# Tuning a minibinder against UreE

The target is the urease accessory protein UreE from Hyphomicrobiales.

Target sequence: MTGRLSLAHDGRHLRRKAVELTDGSRIFLDLPQAVVLRSGDALVLEDGALVLVEAANEALYEITASSPKALSELAWHIGNRHLPAEIALKRILILRDHVIKTMLEGLGAQVTEILAPFNPLRGAYSGQVGDHGHHPVHDHSDSHGHSHEHKHEHKHKHEHEHEHEHEHEHERSR

Starting minibinder, 63 residues: GKRVPAILPLGPFYDYAREELGFSPAEALEIRAELLREIGARLDVSDEEKYRRVRAAAARARQ

Here is the predicted structure of the unmutated complex.
Amino acid sequence: MTGRLSLAHDGRHLRRKAVELTDGSRIFLDLPQAVVLRSGDALVLEDGALVLVEAANEALYEITASSPKALSELAWHIGNRHLPAEIALKRILILRDHVIKTMLEGLGAQVTEILAPFNPLRGAYSGQVGDHGHHPVHDHSDSHGHSHEHKHEHKHKHEHEHEHEHEHEHERSR
Amino acid sequence: GKRVPAILPLGPFYDYAREELGFSPAEALEIRAELLREIGARLDVSDEEKYRRVRAAAARARQ
């Protein structure tokens, strides 16, 4: 008998973890290596039962631009802030964040709210997690739900416009 | 609870429904769910037969 597992993008990179099926029951992944679950994969339970994996709809912004070059520039700004993004020829998907939306609209983007599966592009070194990129300098443990990716400590706006090259990734009014 | 020691990487059959047959994500998942119900519970079904069953499910969905 087949169950269903619906997970958002940040819940699909798993190795050993209890997860809840759509009916509320729980199962325990006990895999020899971490894997990224994709829509369409199936989990094989000890008793031979199967669980269908699907990517859950997530609250996203769909970002479009007036030209391919404009879209590419938007992608660069998004990547520069280390935001997870799904990249395609005609649009980019990101998680909703109104400060980021304001920044992108200031750069000319069209931003639409959608609910859709999210498959962000992994960085070139994603196979070596924890070595570069969002290096959690504060937490050398693998505990979760701590301060993962928020770097908005002491990000105060400076006056606008006088340009202040603080890579504080704290987008606000603009 | 129940343990999951293994994964069937059936993404290629989902991708086939999406990319080659043109179904939406939701439809491709349904086609894959039907495949699993009918033949995927046992692992002695060849990939060739799995693709054939996906095509059959797709033909039904397109009627």
């Amino acid at each position: 008998m087949t169950g269903r597992l619906s997970l958002a993008h940040d819940g699909r990179h798993l190795r050993r973890k209890a997860v809840e099926l759509t009916d509320g029951s729980r199962i325990f992944l006990d895999l020899p290596q971490a894997v990224v679950l994709r829509s369409g994969d199936a989990l094989v339970l000890e008793d031979g039962a199967l669980v269908l994996v699907e990517a859950a709809n997530e609250a996203l912004y769909e970002i479009t631009a007036s030209s391919p070059k404009a879209l590419s520039e938007l992608a660069w700004h998004i990547g520069n802030r280390h935001l997870p993004a799904e990249i395609a020829l005609k649009r980019i998907l990101i998680l909703r964040d109104h400060v980021i939306k304001t920044m992108l609209e200031g750069l000319g983007a069209q931003v639409t709210e959608i609910l859709a599966p999210f498959n962000p592009l992994r960085g070139a070194y994603s196979g070596q997690v924890g070595d570069h990129g969002h290096h959690p300098v504060h937490d050398h443990s693998d505990s979760h739900g701590h301060s993962h990716e928020h770097k908005h400590e002491h990000k105060h706006k400076h006056e606008h416009e006088h340009e202040h090259e603080h890579e504080h990734e704290h987008e606000r009014s603009r | 609870g129940k343990r999951v020691p293994a994964i069937l990487p059936l993404g290629p059959f989902y991708d086939y429904a999406r990319e080659e047959l043109g179904f939406s994500p939701a439809e491709a998942l349904e086609i894959r769910a039907e495949l699993l119900r009918e033949i995927g519970a046992r692992l002695d079904v060849s990939d060739e037969e799995k693709y054939r069953r996906v095509r059959a499910a797709a033909a039904r969905a397109r009627q």

Every structure and outcome here comes from a prediction model, and no binding has been measured.

## Round 1: p.Leu36Val

Leu36, in the binder's second helix, rests against target Ala42 and Leu50. Relative to the starting sequence, our initial working design, p.Leu36Val makes a better predicted binder.

Val36 keeps target Leu50 and trades Ala42 for Leu52. Elsewhere, binder Asp15 gains a salt bridge to target Arg38. A shorter hydrophobic side chain may let the helix settle more comfortably, and this variant becomes the working design.

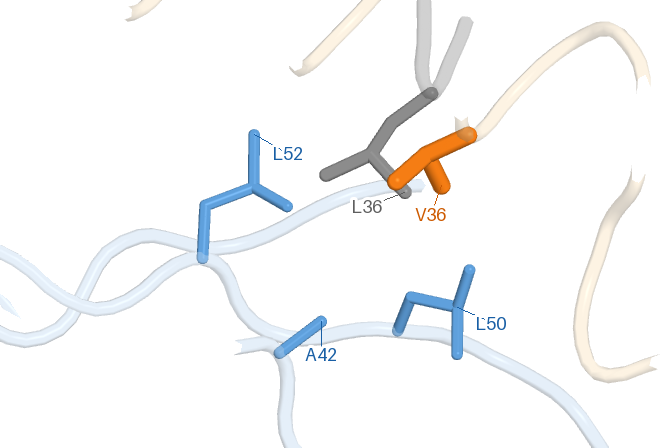
p.Leu36Val near target Ala42, Leu50 and Leu52, with the old side chain gray, the new one orange and target residues blue. The close-ups each come from a single predicted structure, whose polar contacts are dashed; a bond that most other predictions lack is treated as absent in the text.

## Round 2: p.Arg3Glu and p.Ala41Val

Arg3, in the binder's first strand, touches target Phe28, forms salt bridges with Asp30 and Glu46, and pairs backbones with Glu46. Binder Ala41, in a loop, touches target Val44. Set against the working design, this variant shows far inferior predicted binding.

The model cannot place the binder reliably. Glutamate beside acidic target residues probably turns attraction into repulsion, though Val41 may contribute too. Both substitutions are dropped.

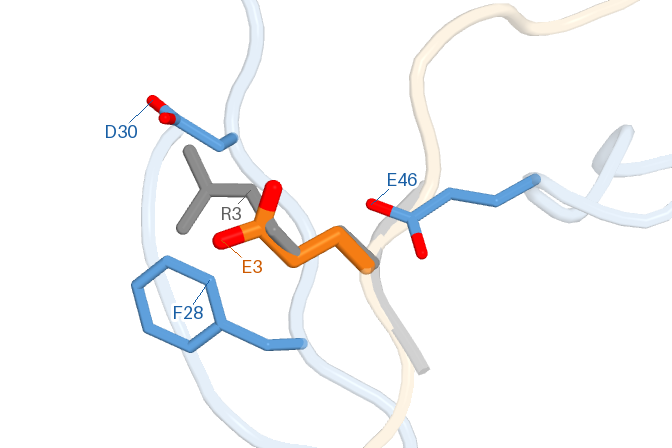
p.Arg3Glu with target Phe28, Asp30 and Glu46.

## Round 3: p.Ile7Arg

Ile7, in the binder's second strand, sits against hydrophobic target Leu31, Val35 and Leu37. In the p.Ile7Arg variant, the modelled association is weaker than in the working design.

Arg7 reaches target Leu43 and forms a salt bridge with Asp41, but loses Leu31. The new ion pair probably cannot repay the cost of putting a charge in a greasy patch. Ile7 stays.

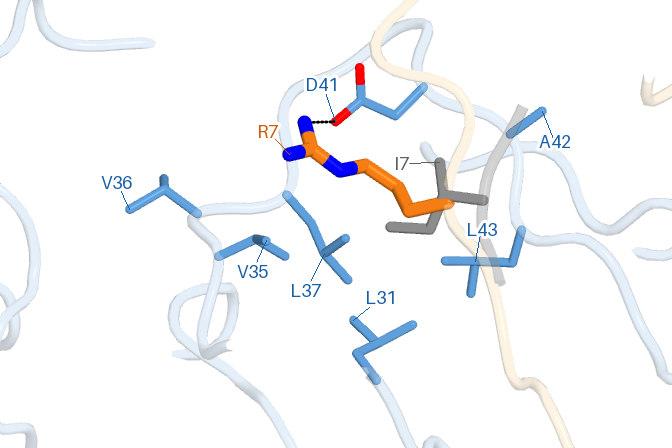
p.Ile7Arg among target Leu31, Val35, Leu37, Asp41 and Leu43.

## Round 4: p.Arg3Asp and p.Ala41Lys

These substitutions revisit binder Arg3, which bridges to target Asp30 and Glu46, and binder Ala41, beside target Val44. The variant's predicted affinity is far lower than the working design's.

Again, no dependable binding arrangement emerges. An acid at position 3 is the shared chemistry with round 2, which suggests repulsion, but position 41 also grows both times. Neither substitution is kept.

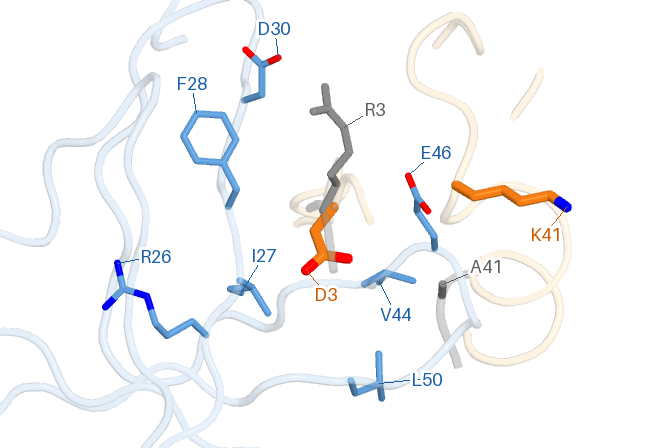
p.Arg3Asp and p.Ala41Lys with target Phe28, Asp30, Val44 and Glu46.

## Round 5: p.Val4Tyr and p.Leu10Ile

Val4, in the binder's first strand, nestles among target Ile27, Phe28, Leu29, Leu43 and Leu45, with backbone hydrogen bonds to Phe28 and Asp30. Binder Leu10, in the first helix, bonds through its backbone to target Asp41. With both substitutions applied, binding is expected to be greatly reduced.

The binder's position becomes uncertain. Tyrosine may be too large for valine's niche, or branched isoleucine may disturb the helix. The pair is discarded.

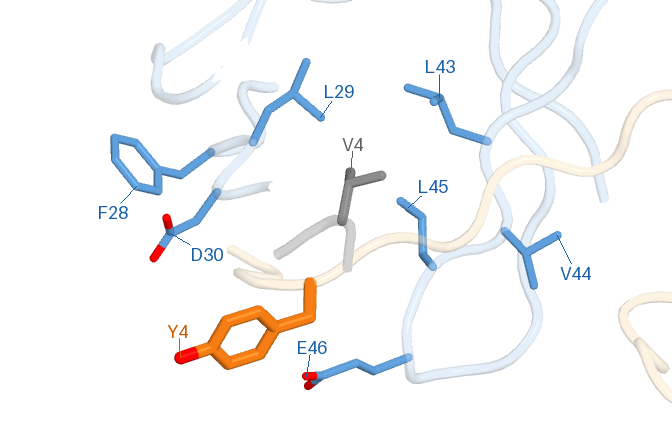
p.Val4Tyr near target Phe28, Leu29, Leu43 and Leu45.

## Round 6: p.Gly11Lys

Gly11, in the binder's first helix, makes a backbone hydrogen bond to target Asp41. Relative to the working design, p.Gly11Lys gives a roughly equivalent predicted binder.

Lys11 retains that bond and touches target Arg38, while binder Leu8 loses its packing with target Ala42 and Val44. There seems to be room for a side chain here, but lysine brings no net benefit and is not adopted.

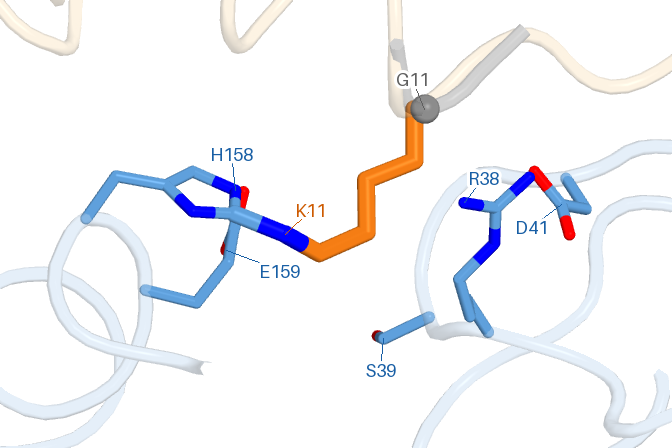
p.Gly11Lys near target Arg38, Ser39 and Asp41, with the old binder laid onto the new pose.

## Round 7: p.Lys2Arg and p.Gly11Ser

Lys2, in the binder's first strand, pairs backbones with target Phe28, touches Leu45 and forms a salt bridge with Asp47. Binder Gly11 offers only its backbone bond to target Asp41. Set against the working design, the variant has superior predicted binding.

Arg2 preserves lysine's contacts. Ser11 adds a side-chain hydrogen bond to target Asp41 and touches Arg38 and Gly40, although binder Asp15 loses its salt bridge. The serine hydroxyl is a plausible source of the gain, but it is not tested alone. Both substitutions carry forward.

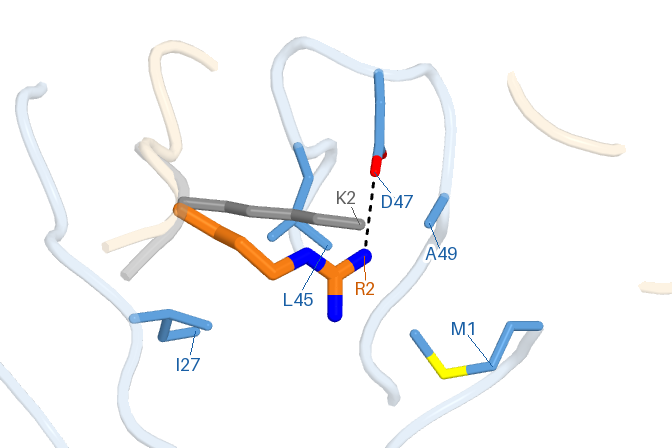
p.Lys2Arg with target Ile27, Leu45 and Asp47.

## Round 8: p.Leu29Phe

Binder Leu29, in the second helix, lies against target Glu54. In the p.Leu29Phe variant, the computed interaction is weaker than in the working design.

The ring spreads onto target Arg4, Leu52 and Val53. Meanwhile, binder Leu8 loses target Leu50, and binder Arg32 loses its hydrogen bond to the target's Val53 backbone. The extra bulk may shift the helix, so leucine remains.

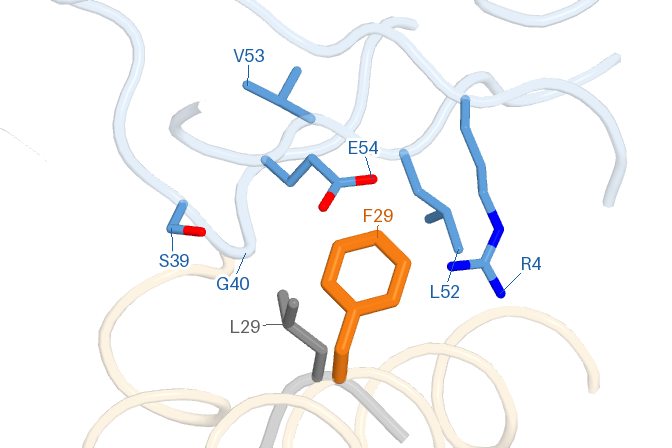
p.Leu29Phe with target Arg4, Leu52, Val53 and Glu54.

## Round 9: p.Leu10Ala

Binder Leu10 engages the target through its backbone hydrogen bond to Asp41. The p.Leu10Ala variant has much lower predicted affinity than the working design.

Ala10 keeps the bond and touches target Gly40. Neighboring Ser11 gains a hydrogen bond to target Arg38 but loses its backbone bond to Asp41. These shifts hardly explain so large a drop; perhaps leucine supports the binder's own fold. Leu10 is retained.

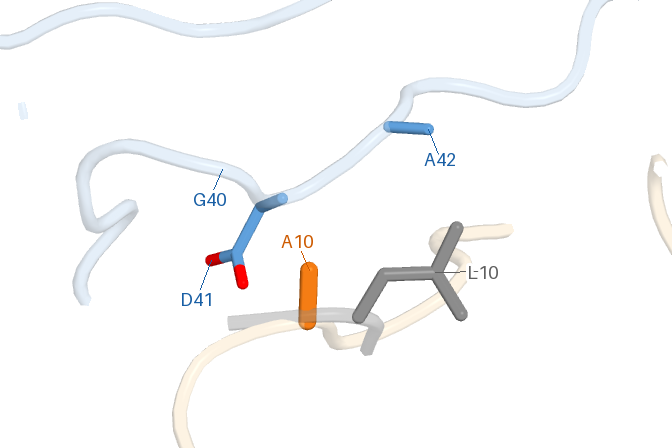
p.Leu10Ala beside target Gly40, Asp41 and Ala42.

## Round 10: p.Arg3Gly and p.Leu8Val

Binder Arg3 holds its salt bridges to target Asp30 and Glu46. Leu8, in the binder's second strand, pairs backbones with target Ala42 and touches Ala42, Val44 and Leu50. With these substitutions applied, predicted binding is reduced.

Gly3 only grazes the target, and Val8 keeps just Ala42. Binder Arg2 also loses its salt bridge, and binder Val4 its backbone bond to target Asp30. Lost charge pairing, a floppier strand and shorter hydrophobic reach could all contribute. Neither change stays.

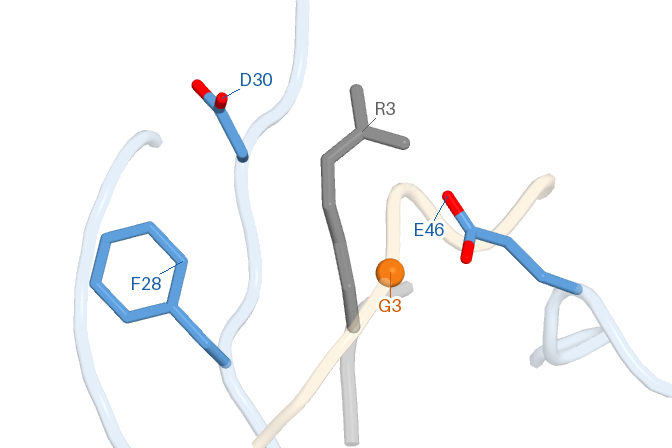
p.Arg3Gly with target Phe28, Asp30 and Glu46.

## Round 11: p.Arg32Met and p.Arg37Glu

Both positions lie in the binder's second helix. Arg32 touches target Gly40 and Leu52 and hydrogen-bonds to the backbones of Gly40 and Val53, while Arg37 has no lasting target contact. Relative to the working design, the pair makes a better predicted binder.

Met32 keeps the packing without the hydrogen bonds. Glu37 bonds to the backbone and side chain of target Thr2, and binder Glu30 gains a salt bridge to target Arg4. Shedding positive charge near that arginine may help, though neither substitution can be credited separately. Both enter the working design.

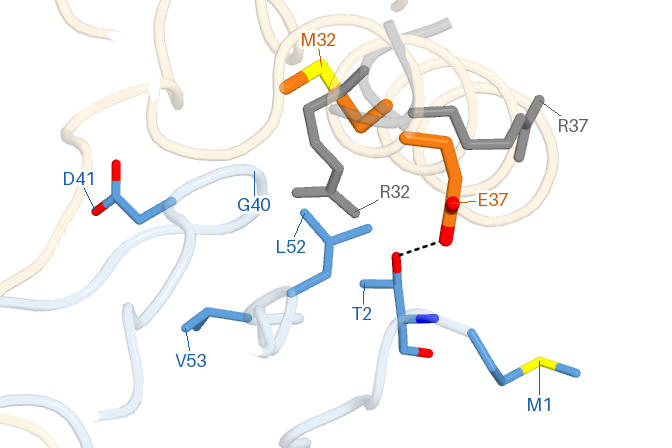
p.Arg32Met and p.Arg37Glu with target Thr2, Gly40, Leu52 and Val53.

## Round 12: p.Ala6Phe and p.Leu8Pro

In the binder's second strand, Ala6 pairs backbones with target Val44. Leu8 does so with target Ala42, while also leaning on both residues. Set against the working design, the variant's modelled binding is far inferior.

Phe6 keeps its backbone bond, but Pro8 merely touches target Val44. Proline has no amide hydrogen to donate, so broken strand pairing is a likely cause, though phenylalanine's bulk may also matter. Both are dropped.

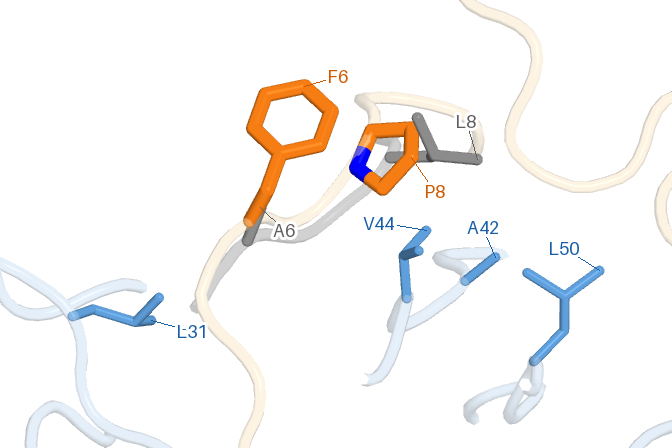
p.Ala6Phe and p.Leu8Pro near target Leu31, Ala42, Val44 and Leu50.

## Round 13: p.Met32Ala

Binder Met32 lies across target Gly40 and Leu52. In the p.Met32Ala variant, the predicted association is about as strong as in the working design.

Ala32 only brushes those residues, which suggests that methionine's packing contributes little. With no clear gain, Met32 stays.

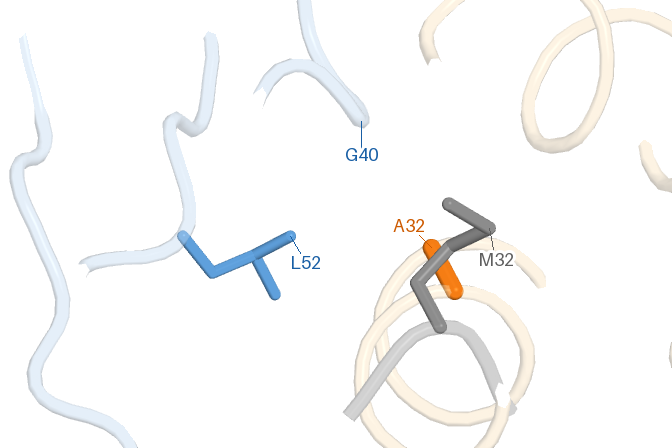
p.Met32Ala beside target Gly40 and Leu52.

## Round 14: p.Met32Tyr

The same methionine, over target Gly40 and Leu52, now becomes an aromatic residue. This variant's computed affinity is far lower than the working design's.

Tyr32 touches both residues and hydrogen-bonds to the Gly40 backbone, while binder Glu37 loses its bond to the side chain of target Thr2. The contacts alone do not explain the drop. Since alanine and flexible methionine both fit, a rigid ring may crowd the site. Tyrosine is not kept.

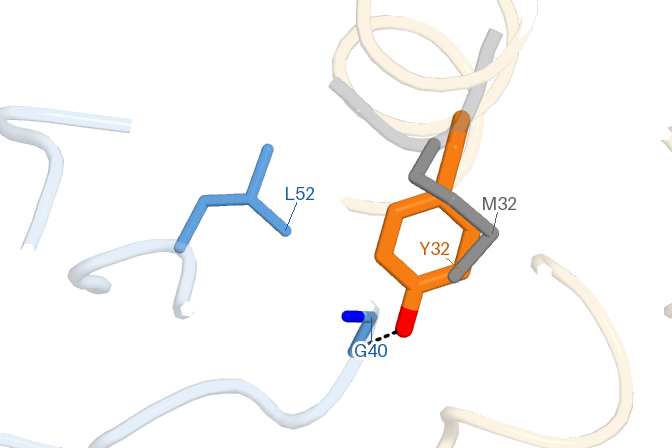
p.Met32Tyr beside target Gly40 and Leu52.

## Round 15: p.Gly40Trp

The binder's own Gly40, in a loop, makes only glancing contact with target Leu50. With p.Gly40Trp applied, binding is expected to be reduced.

Trp40 does settle against that leucine, so the contacts offer no explanation. The loop may need a backbone shape that glycine adopts more easily. Glycine remains.

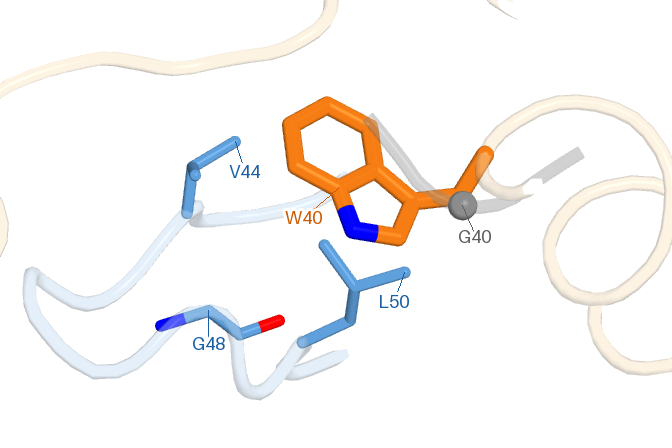
p.Gly40Trp near target Val44, Gly48 and Leu50.

## Round 16: p.Arg2Pro

Binder Arg2 pairs backbones with target Phe28, touches Leu45 and forms a salt bridge with Asp47. Relative to the working design, p.Arg2Pro yields an essentially equivalent predicted binder.

Pro2 keeps the backbone bond, presumably through its carbonyl, and the Leu45 contact. The salt bridge disappears, as do binder Glu37's bonds to target Thr2, so these appear dispensable. The working design keeps Arg2.

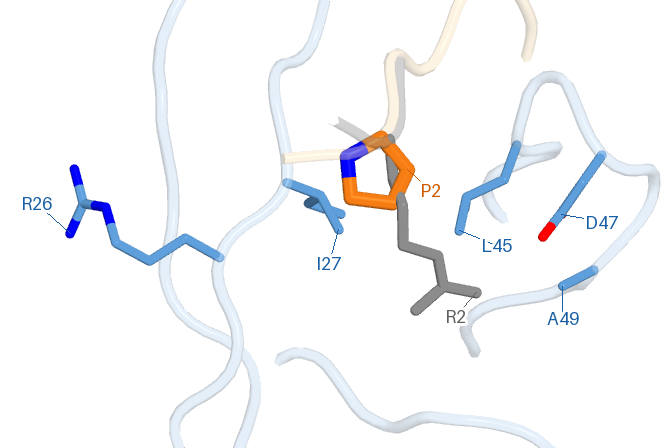
p.Arg2Pro with target Ile27, Leu45 and Asp47.

## Round 17: p.Glu37Met and p.Ala41Gly

Binder Glu37 hydrogen-bonds to target Thr2, while binder Ala41 now just skims target Val44 and Leu50. Set against the working design, the variant's predicted binding is practically indistinguishable.

Met37 lightly touches target Met1 and Thr2, and Gly41 grazes Leu50. Unless the substitutions offset each other, the Thr2 bonds again seem to count for little. Neither is adopted.

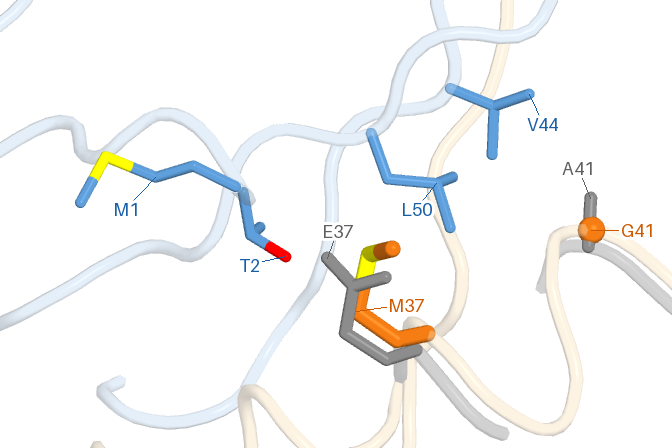
p.Glu37Met and p.Ala41Gly with target Met1, Thr2, Val44 and Leu50.

## Round 18: p.Glu30Asn

Glu30, in the binder's second helix, forms a salt bridge with target Arg4. In the p.Glu30Asn variant, the modelled interaction is about as strong as in the working design.

Asn30 hydrogen-bonds to the same arginine, so a neutral polar partner apparently suffices. Glu30 stays.

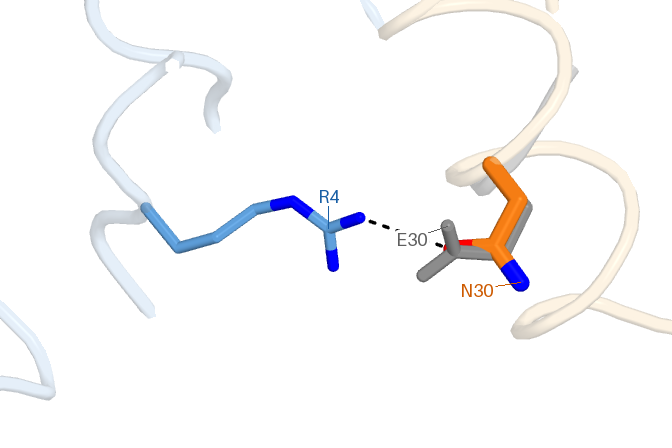
p.Glu30Asn with target Arg4.

## What UreE wants from a binder

The best design is the one from round 11, carrying p.Lys2Arg, p.Gly11Ser, p.Arg32Met, p.Leu36Val and p.Arg37Glu. Its predicted binding is far better than the starting design's, and the model is confident of its interface.

Final sequence: GRRVPAILPLSPFYDYAREELGFSPAEALEIMAELVEEIGARLDVSDEEKYRRVRAAAARARQ

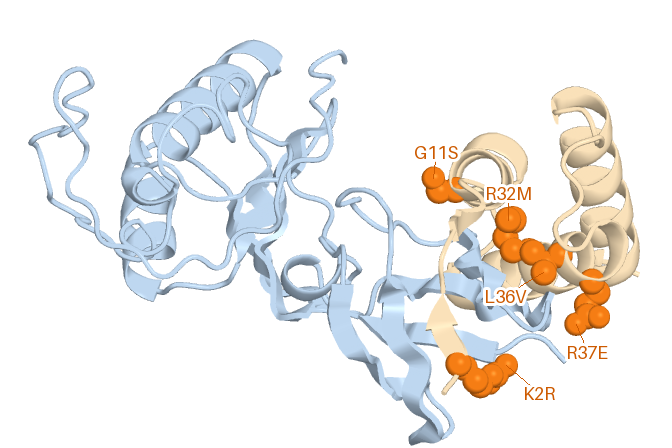
The final complex, with the target pale blue, the binder pale orange and side chains that differ from the start as orange spheres.

The predictions favor an interface built on the binder's short strands, whose backbones pair with target Phe28, Asp30, Ala42, Val44 and Glu46. Hydrophobic side chains back this up: compact Val4 in its niche, Ile7 against target Leu31, Val35 and Leu37, and Leu8 over target Ala42 and Val44. Arg3 supplies positive charge to target Asp30 and Glu46. The evidence for binder positions 3, 4 and 8 comes from paired substitutions, so it is less direct.

In the binder's helices, the predictions favor leucine at 10 and 29, a small hydrogen-bonding residue at 11 as part of a paired change, methionine or alanine at 32, and valine at 36. Glycine suits the loop at 40. Binder positions 2, 30 and 37 look more forgiving.

They disfavor arginine at binder position 7, alanine at 10, and aromatic rings at 29, 32 and 40, where added contacts come with poorer predicted binding. Acids at 3, tyrosine at 4 and proline at 8 are probably best avoided too.